The starting design was a 92-residue minibinder that laid three helices across a largely helical surface of PknB from Pseudomonas.

Target sequence: MSSTGKPPRLLGGRYHLEYVLGKGGMGVVYRARDLLHEQLGEACSPVALKLLGEPFAQCPDAHVLLFSEFALARSLRHPRVVRMFSFEVDTQSQIAFFTMEWLQGLTLDRLLLECPDGLPWRELQPMALQLLDALGYTHQQNVLHGDVKPANVMVGQEGVCLFDFGLGCAQAQVASLSSLSRSRFNAWTPAYAAPELREGGALSAAADVYGVACIIYELAHGKRLGKHAPMDRLTCPRQLPRRCWSALRVALATDPQQRTITVAELGRAMSCKRPRWYL

Starting binder sequence: DDDDDDDDDDIRDYARLIAENILRLLFGLDDDDDDDDDDDDPSDRDKDSEYKRKLLRQLDDVYERDASPDDEELRRIYKRFKDFVQRRLERN

The predicted pose of the binder on its target:
Amino acid sequence: MSSTGKPPRLLGGRYHLEYVLGKGGMGVVYRARDLLHEQLGEACSPVALKLLGEPFAQCPDAHVLLFSEFALARSLRHPRVVRMFSFEVDTQSQIAFFTMEWLQGLTLDRLLLECPDGLPWRELQPMALQLLDALGYTHQQNVLHGDVKPANVMVGQEGVCLFDFGLGCAQAQVASLSSLSRSRFNAWTPAYAAPELREGGALSAAADVYGVACIIYELAHGKRLGKHAPMDRLTCPRQLPRRCWSALRVALATDPQQRTITVAELGRAMSCKRPRWYL
Amino acid sequence: DDDDDDDDDDIRDYARLIAENILRLLFGLDDDDDDDDDDDDPSDRDKDSEYKRKLLRQLDDVYERDASPDDEELRRIYKRFKDFVQRRLERN
């Protein structure tokens, strides 16, 4: 029950919870079966189901954030962006939750552990272009992701998929983090936050550009950057064409006023062919 | 005063602080802080009442910003969810 912190096995009279897929931020994500669709003749109807973890389940603010994540991402329709299905409240257990596409594969942070020397350009380029396409689409819909990092990118047989819009917001809305919680918030925030966000600055499209640029650099270099990486001292990774590095260096600028490249412009720069020889 | 009970209350307070900061980050509603050199300590009930009103406005803003006029399913979800949030606010 609520005292144990575990949800019941059946939510909303419809979703049978199977096992935890992940925990992070304020939420817990389960793999679940949609029993209604199974009664309608579908052989297997797995979904991912997100609800609040125990300390946040008692916070009304966290419930508004759960709904905000669903509502923000519900309208996004892109093959490289997770699809949201429904938001429900189980009145018996008093649990609010939403369902979304079950993504299969390996998160990019897990993939990076397997590739200490980076990825060759032939593998890196399609992943970078797919991610930039997903994020560019998101920005075209006036949505900022707010938490672009390898752990929020799934890599599967069909390519990459961007997920977890829990820190996302509409582009027309920008606010800064309170200095009161900066040190404790930094303990929970990803290492891929733009420097201005770590200093309490406002979320912007440039912050998403920085996050995706860090991902692309790490895919090419193989070593994780870490939150204290000296960005002005980075050199061009061996795997990366020089034109792509020129654009990526702009995207990695610590000053958001000098980070003048958009996701779309970075995507165009990353579309170059390797000029060494004809394949 | 059991250490376990104190730890649980501290964890809930920290969780609420994180959620409030993220809501302020996402929606920019800092101008509703009544921190004007008011009488030294407004009562806890007055602050709780203002907090509850502010949160429900934020919820309405989220819904109205993302709802389409034709989305009857989202409207029904929102009504149930708002009721759920109101009940949790009254228990606190």
């Amino acid at each position: 029950m609520s005292s144990t912190g575990k949800p019941p096995r059946l939510l909303g009279g419809r979703y049978h919870l199977e096992y935890v897929l992940g925990k992070g931020g304020m939420g817990v994500v389960y793999r679940a079966r949609d029993l209604l669709h199974e009664q309608l003749g579908e052989a297997c109807s797995p979904v991912a189901l997100k609800l609040l973890g125990e300390p946040f389940a008692q916070c009304p603010d966290a419930h508004v954030l759960l709904f905000s994540e669903f509502a923000l991402a519900r309208s996004l329709r892109h093959p490289r962006v997770v699809r949201m299905f429904s938001f429900e409240v189980d009145t018996q257990s008093q649990i609010a939750f939403f369902t979304m596409e079950w993504l299969q594969g390996l998160t990019l942070d897990r993939l990076l552990l397997e590739c200490p020397d980076g990825l060759p350009w032939r593998e890196l380029q399609p992943m970078a272009l797919q991610l930039l396409d997903a994020l560019g689409y998101t920005h075209q819909q006036n949505v900022l992701h707010g938490d672009v990092k390898p752990a929020n990118v799934m890599v599967g047989q069909e390519g990459v998929c961007l997920f977890d819009f829990g820190l996302g917001c509409a582009q027309a809305q920008v606010a800064s983090l309170s200095s009161l919680s900066r040190s404790r918030f930094n303990a929970w925030t990803p290492a891929y936050a733009a420097p201005e966000l770590r200093e309490g600055g406002a979320l912007s499209a440039a912050a998403d550009v920085y996050g995706v640029a860090c991902i692309i650099y790490e895919l090419a270099h193989g070593k994780r950057l870490g939150k204290h990486a000296p960005m002005d001292r980075l050199t061009c990774p061996r795997q990366l064409p020089r034109r792509c590095w020129s654009a990526l260096r702009v995207a990695l600028a610590t000053d958001p006023q000098q980070r003048t490249i958009t996701v779309a412009e970075l995507g165009r720069a990353m579309s170059c062919k390797r000029p060494r020889w004809y394949l | 005063d059991d250490d376990d009970d104190d730890d649980d209350d501290d964890i809930r307070d920290y969780a609420r602080l994180i959620a409030e900061n993220i809501l302020r980050l996402l929606f920019g509603l800092d101008d509703d802080d009544d921190d004007d050199d008011d009488d030294d300590d407004p009562s806890d009930r007055d602050k709780d009442s203002e907090y509850k009103r502010k949160l429900l406005r934020q919820l309405d803003d989220v819904y109205e910003r993302d709802a389409s006029p034709d989305d009857e399913e989202l409207r029904r979800i929102y009504k149930r969810f708002k009721d759920f949030v109101q009940r949790r606010l009254e228990r606190n």

Binder helix 1 ran past target F56, L65 and L167, helix 2 covered target V64 and F67, and helix 3 reached target H63, F87 and V89. All structures were modelled, so every effect on binding should be read as a prediction. Each round mutated the best design so far, called the parent, and was judged against it.

Round 1 introduced Q58E in helix 2, where the binder's glutamine had no lasting contact with the target. Predicted affinity was far lower, and the variant could not be placed reliably. Extra negative charge on an already acidic binder may have been unfavorable, but the contacts offered no explanation.

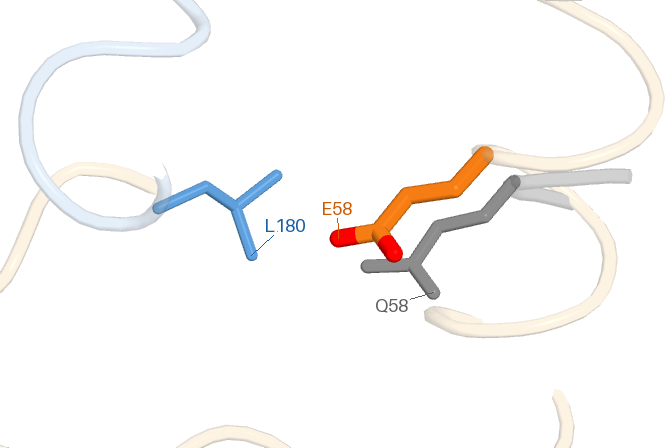
Binder Q58E is shown with the old side chain in gray, the new one in orange and target L180 in blue. In every panel, a dashed line is a polar contact in that particular model; only those that persist from model to model count as bonds in the text.

Round 2 made I18A, shortening a helix 1 side chain that rested on target F56. Computed binding was about the same, and the parent stayed. Alanine only grazed target F56 and F185, suggesting that isoleucine's bulk added little in this pose.

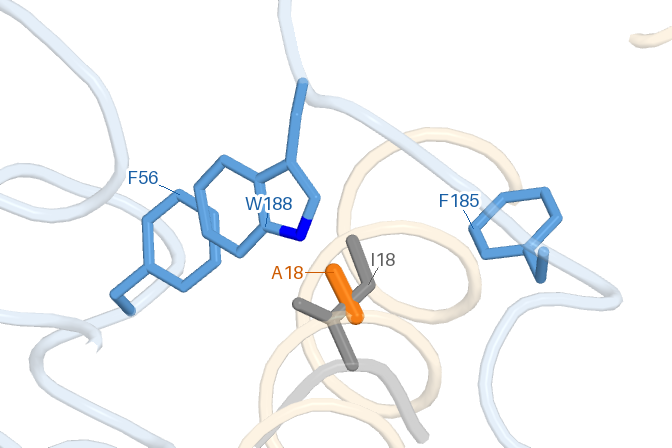
Binder I18A is shown with target F56, F185 and W188.

Round 3 tested L74M in helix 3, where leucine lay against target F67 and R74. The modelled interaction got stronger, and this variant became the parent. Methionine kept both partners and also reached target F70 and A71, so its longer, flexible chain probably fitted this helical face better.

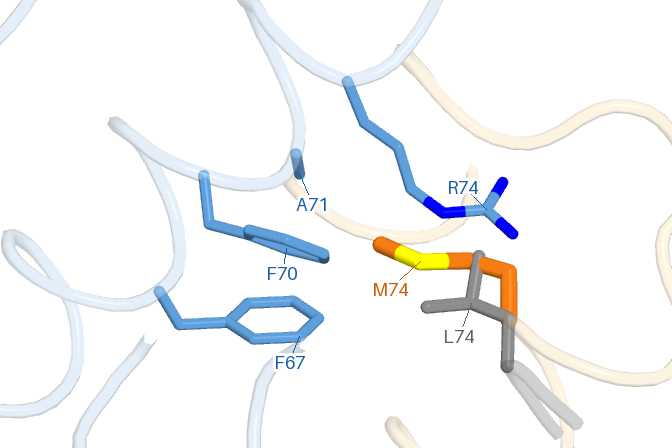
Binder L74M is shown with target F67, F70, A71 and R74.

In round 4, L23N replaced a helix 1 leucine that touched target D61, V64 and L65. Computed binding went down sharply. Asparagine held no stable contact, probably because a small polar amide was a poor match for the nonpolar valine and leucine.

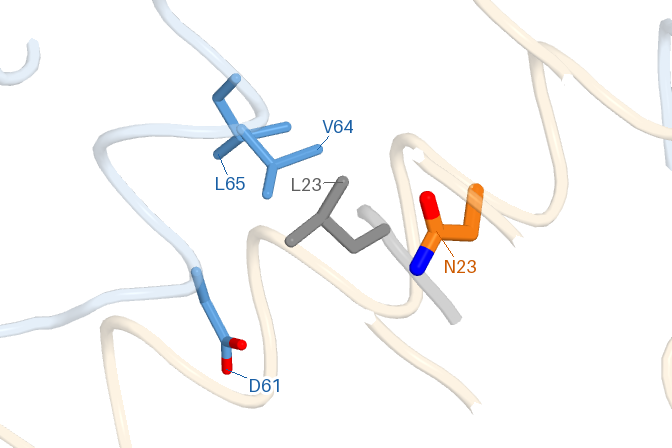
Binder L23N is shown with target D61, V64 and L65.

Round 5 applied Q58E to the parent carrying M74, in which the glutamine still had no regular target partner. Predicted affinity decreased greatly. Glutamate found no partner either, while binder N21 gained a hydrogen bond to target S181. These contacts did not account for the loss.

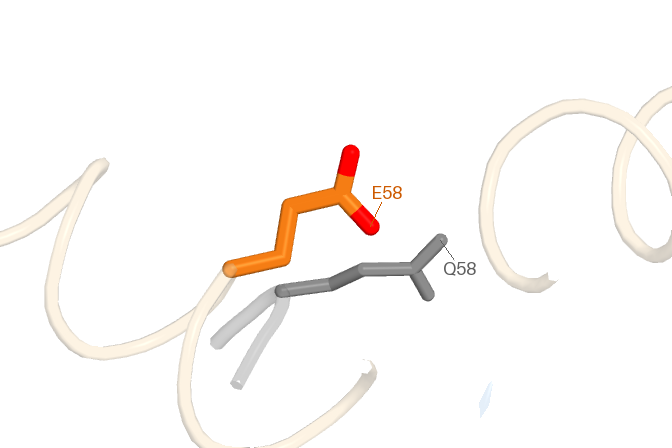
Binder Q58E is shown with no target residue near enough to draw.

Round 6 made F27I at the end of helix 1, where phenylalanine just brushed target S68. Predicted affinity hardly changed, and the parent was retained. Isoleucine made no persistent contact, the pose shifted, and binder L25 met target F185. The aromatic ring appeared dispensable in this parent.

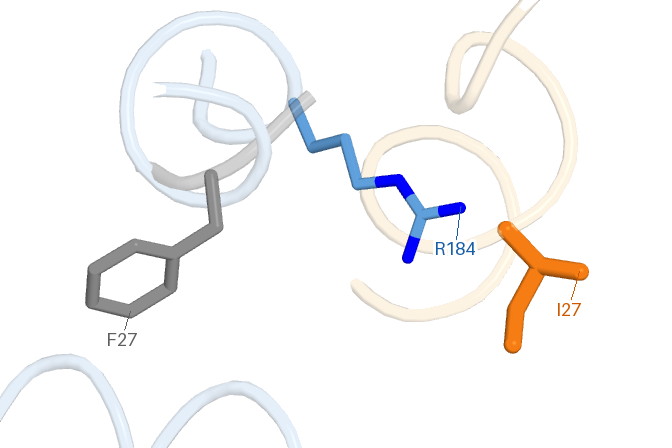
Binder F27I is shown with target R184, with the old binder laid onto the new pose.

Round 7 replaced the same phenylalanine, lightly touching target S68, through F27E. The modelled interaction got much weaker, and no dependable pose emerged. Since isoleucine had been tolerated, the likely problem was the negative charge or the loss of nonpolar character.

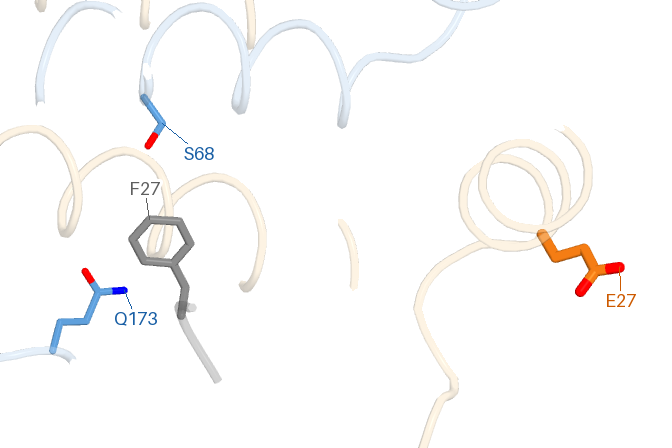
Binder F27E is shown laid onto the earlier design's pose, with target S68 and Q173.

Round 8 introduced D66H in helix 2, where aspartate sat against target A71 and L72. Computed binding went up, and the mutation was carried forward. Histidine kept the same neighbors, but the pose shifted, bringing binder Y14, I18 and A19 onto target F185, V174 and A62, respectively. A mostly neutral ring plausibly suited the nonpolar patch better than a carboxylate.

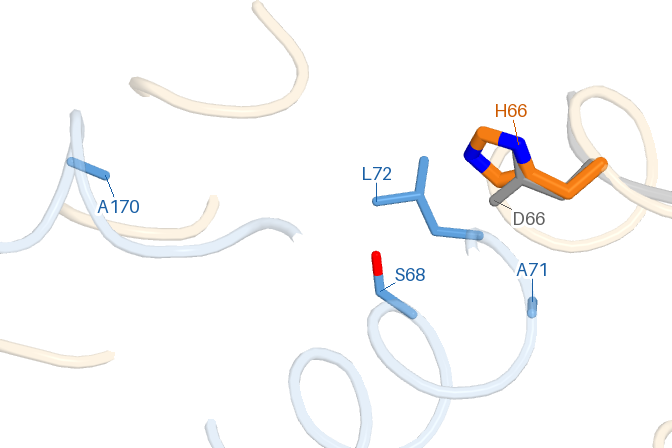
Binder D66H is shown with target S68, A71, L72 and A170.

Round 9 combined I22F and R88L. In helix 1, I22 had touched target L65 and A170. In helix 3, R88 had leaned on target H63 and hydrogen-bonded to the backbone of target A57 and Q94. Predicted affinity increased, making the double mutant the parent. F22 kept the isoleucine's partners and added target S68, E69, L72, G166 and L167, while L88 nestled against target Q58, P60 and H63. The pose shifted, and binder D10 formed a salt bridge with target R184. Broader packing probably helped, although neither mutation could be credited alone.

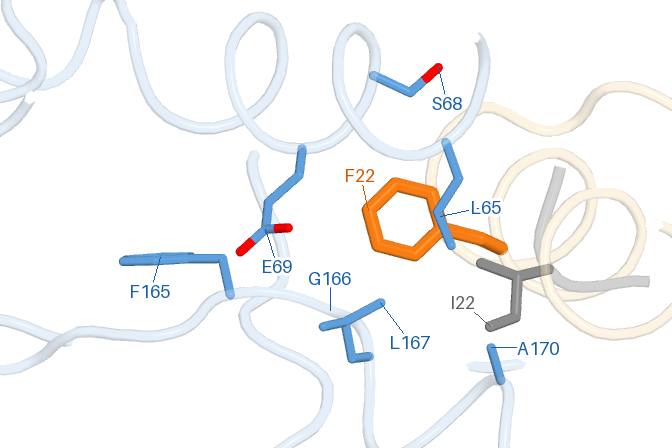
Binder I22F is shown with target L65, S68, E69, F165, G166, L167 and A170, with the old binder laid onto the new pose.

Round 10 paired D5P, at a loop position without stable target contact, with L25S, at a helix 1 leucine lying on target C169, Q173, A202 and L203. Predicted affinity was lower. P5 remained unengaged, and S25 only skimmed target C169, Q173 and L203. Lost leucine packing was a plausible cause, though this round could not separate the mutations.

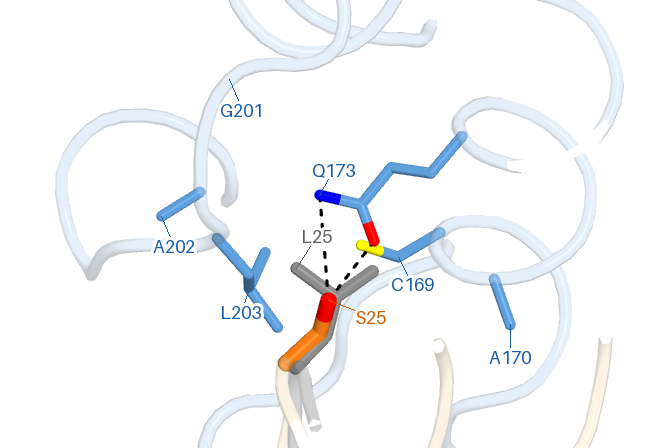
Binder L25S is shown with target C169, A170, Q173, G201, A202 and L203.

Round 11 made R16L and L17F in helix 1, where arginine had touched target D61 and leucine target V174. The modelled interaction got weaker. In a shifted pose, L16 met target F56 and F17 met target W188, but binder D10 lost its salt bridge and binder I11 left target P55 and F56. The new nonpolar contacts may have drawn the helix out of a better arrangement.

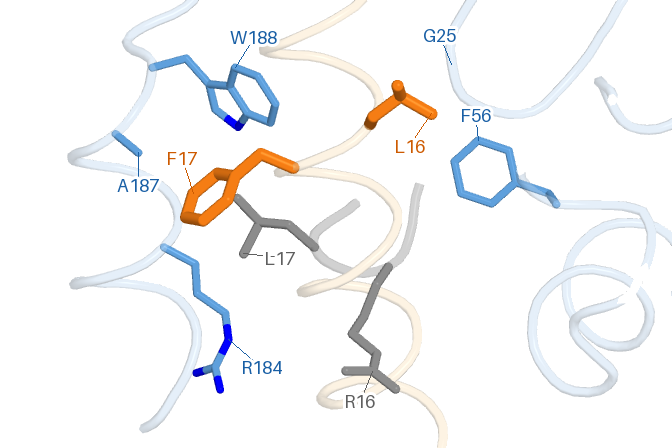
Binder R16L and L17F are shown with target F56, R184 and W188, with the old binder laid onto the new pose.

Round 12 tested A15P with G28E. The helix 1 alanine had fitted against target F56, C59 and A62, whereas the loop glycine had no consistent partner. Computed binding went down. The binder adopted a different pose, with P15 touching only target F56 and E28 unengaged. Proline may have distorted the helix, but an effect of the added charge could not be excluded.

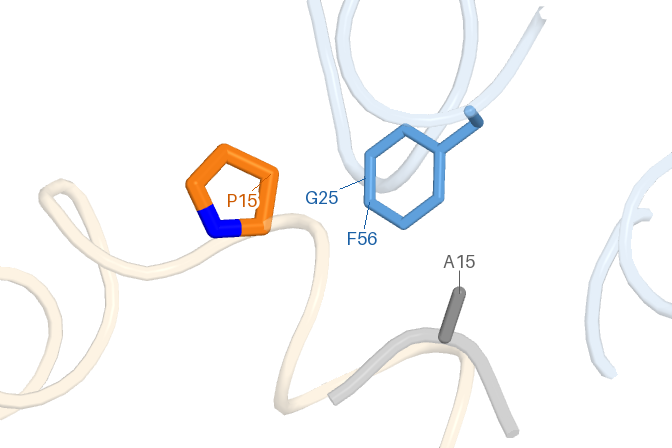
Binder A15P is shown with target G25 and F56, with the old binder laid onto the new pose.

In round 13, P42L changed a loop proline with no sustained target contact. The modelled interaction was essentially unchanged, and the mutation was not kept. Leucine likewise found no partner, consistent with a position outside the interface.

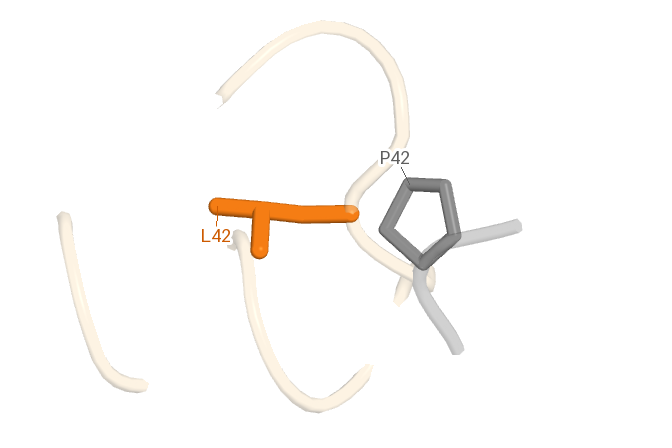
Binder P42L is shown with no target residue near enough to draw.

Round 14 made L25S alone, replacing the leucine that covered target C169, Q173, A202 and L203. Predicted affinity decreased. Serine hydrogen-bonded to target Q173, while binder F22 lost contact with target E69 and A170. The new bond apparently could not replace the nonpolar packing, and L25S needed no help from D5P to lower computed binding.

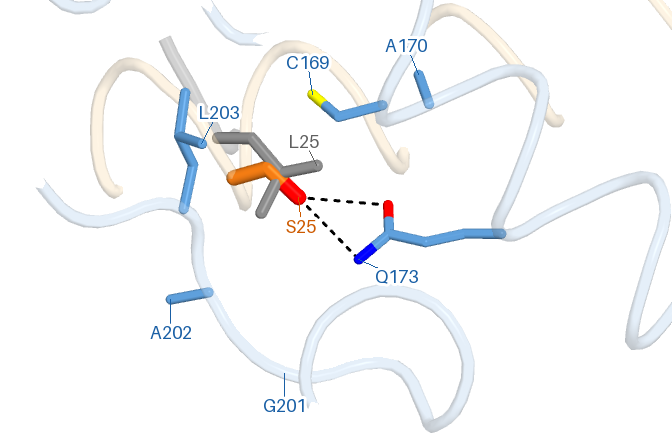
Binder L25S, as a single mutation, is shown with target C169, A170, Q173, G201, A202 and L203.

Round 15 introduced L88H in helix 3, where leucine rested on target Q58, P60 and H63. Computed binding went down. Histidine still touched target Q58 and P60 and hydrogen-bonded to the former's backbone, but lost target H63. The pose also shifted, breaking the salt bridge from binder D10. Nonpolar fit seemed to matter more here than a backbone hydrogen bond.

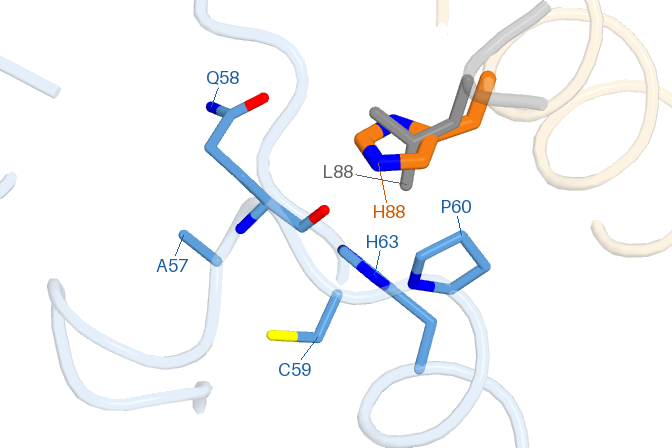
Binder L88H is shown with target A57, Q58, C59, P60 and H63.

The best design overall came from round 9 and carried I22F, D66H, L74M and R88L. Its predicted affinity was far higher than the starting design's, and its interface was modelled with confidence.

Final binder sequence: DDDDDDDDDDIRDYARLIAENFLRLLFGLDDDDDDDDDDDDPSDRDKDSEYKRKLLRQLDDVYERHASPDDEEMRRIYKRFKDFVQRLLERN

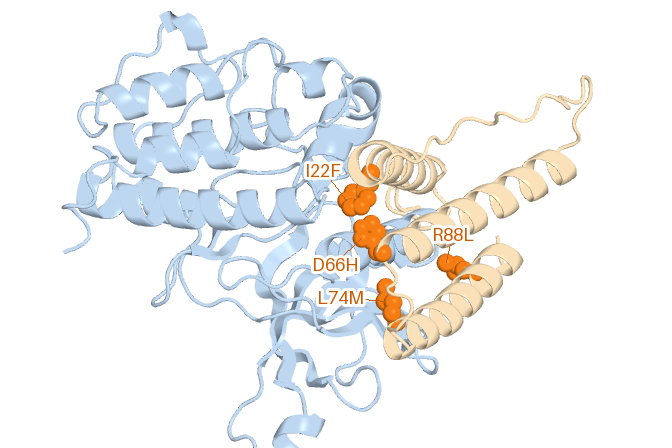
The final complex is shown with the target in pale blue, the binder in pale orange and the side chains that differ from the start as orange spheres.

Against this target, the predictions favored broad nonpolar packing by all three binder helices. On helix 1, that meant aromatic F22 between target L65 and L167, leucine at binder positions 23 and 25, and a nonpolar residue at 27. On helix 2, histidine was preferred to aspartate at 66, beside target A71. On helix 3, flexible M74 suited target F67 and F70, and aliphatic L88 suited target P60 and H63. Binder L59, V62, Y78 and F81 also surrounded target F67, and binder D10 and D71 paired with target R184 and R74, although none of these binder positions was varied. The predictions disfavored small polar residues at binder positions 23 and 25, glutamate at 27 or 58, histidine at 88, and the pairs R16L with L17F and A15P with G28E.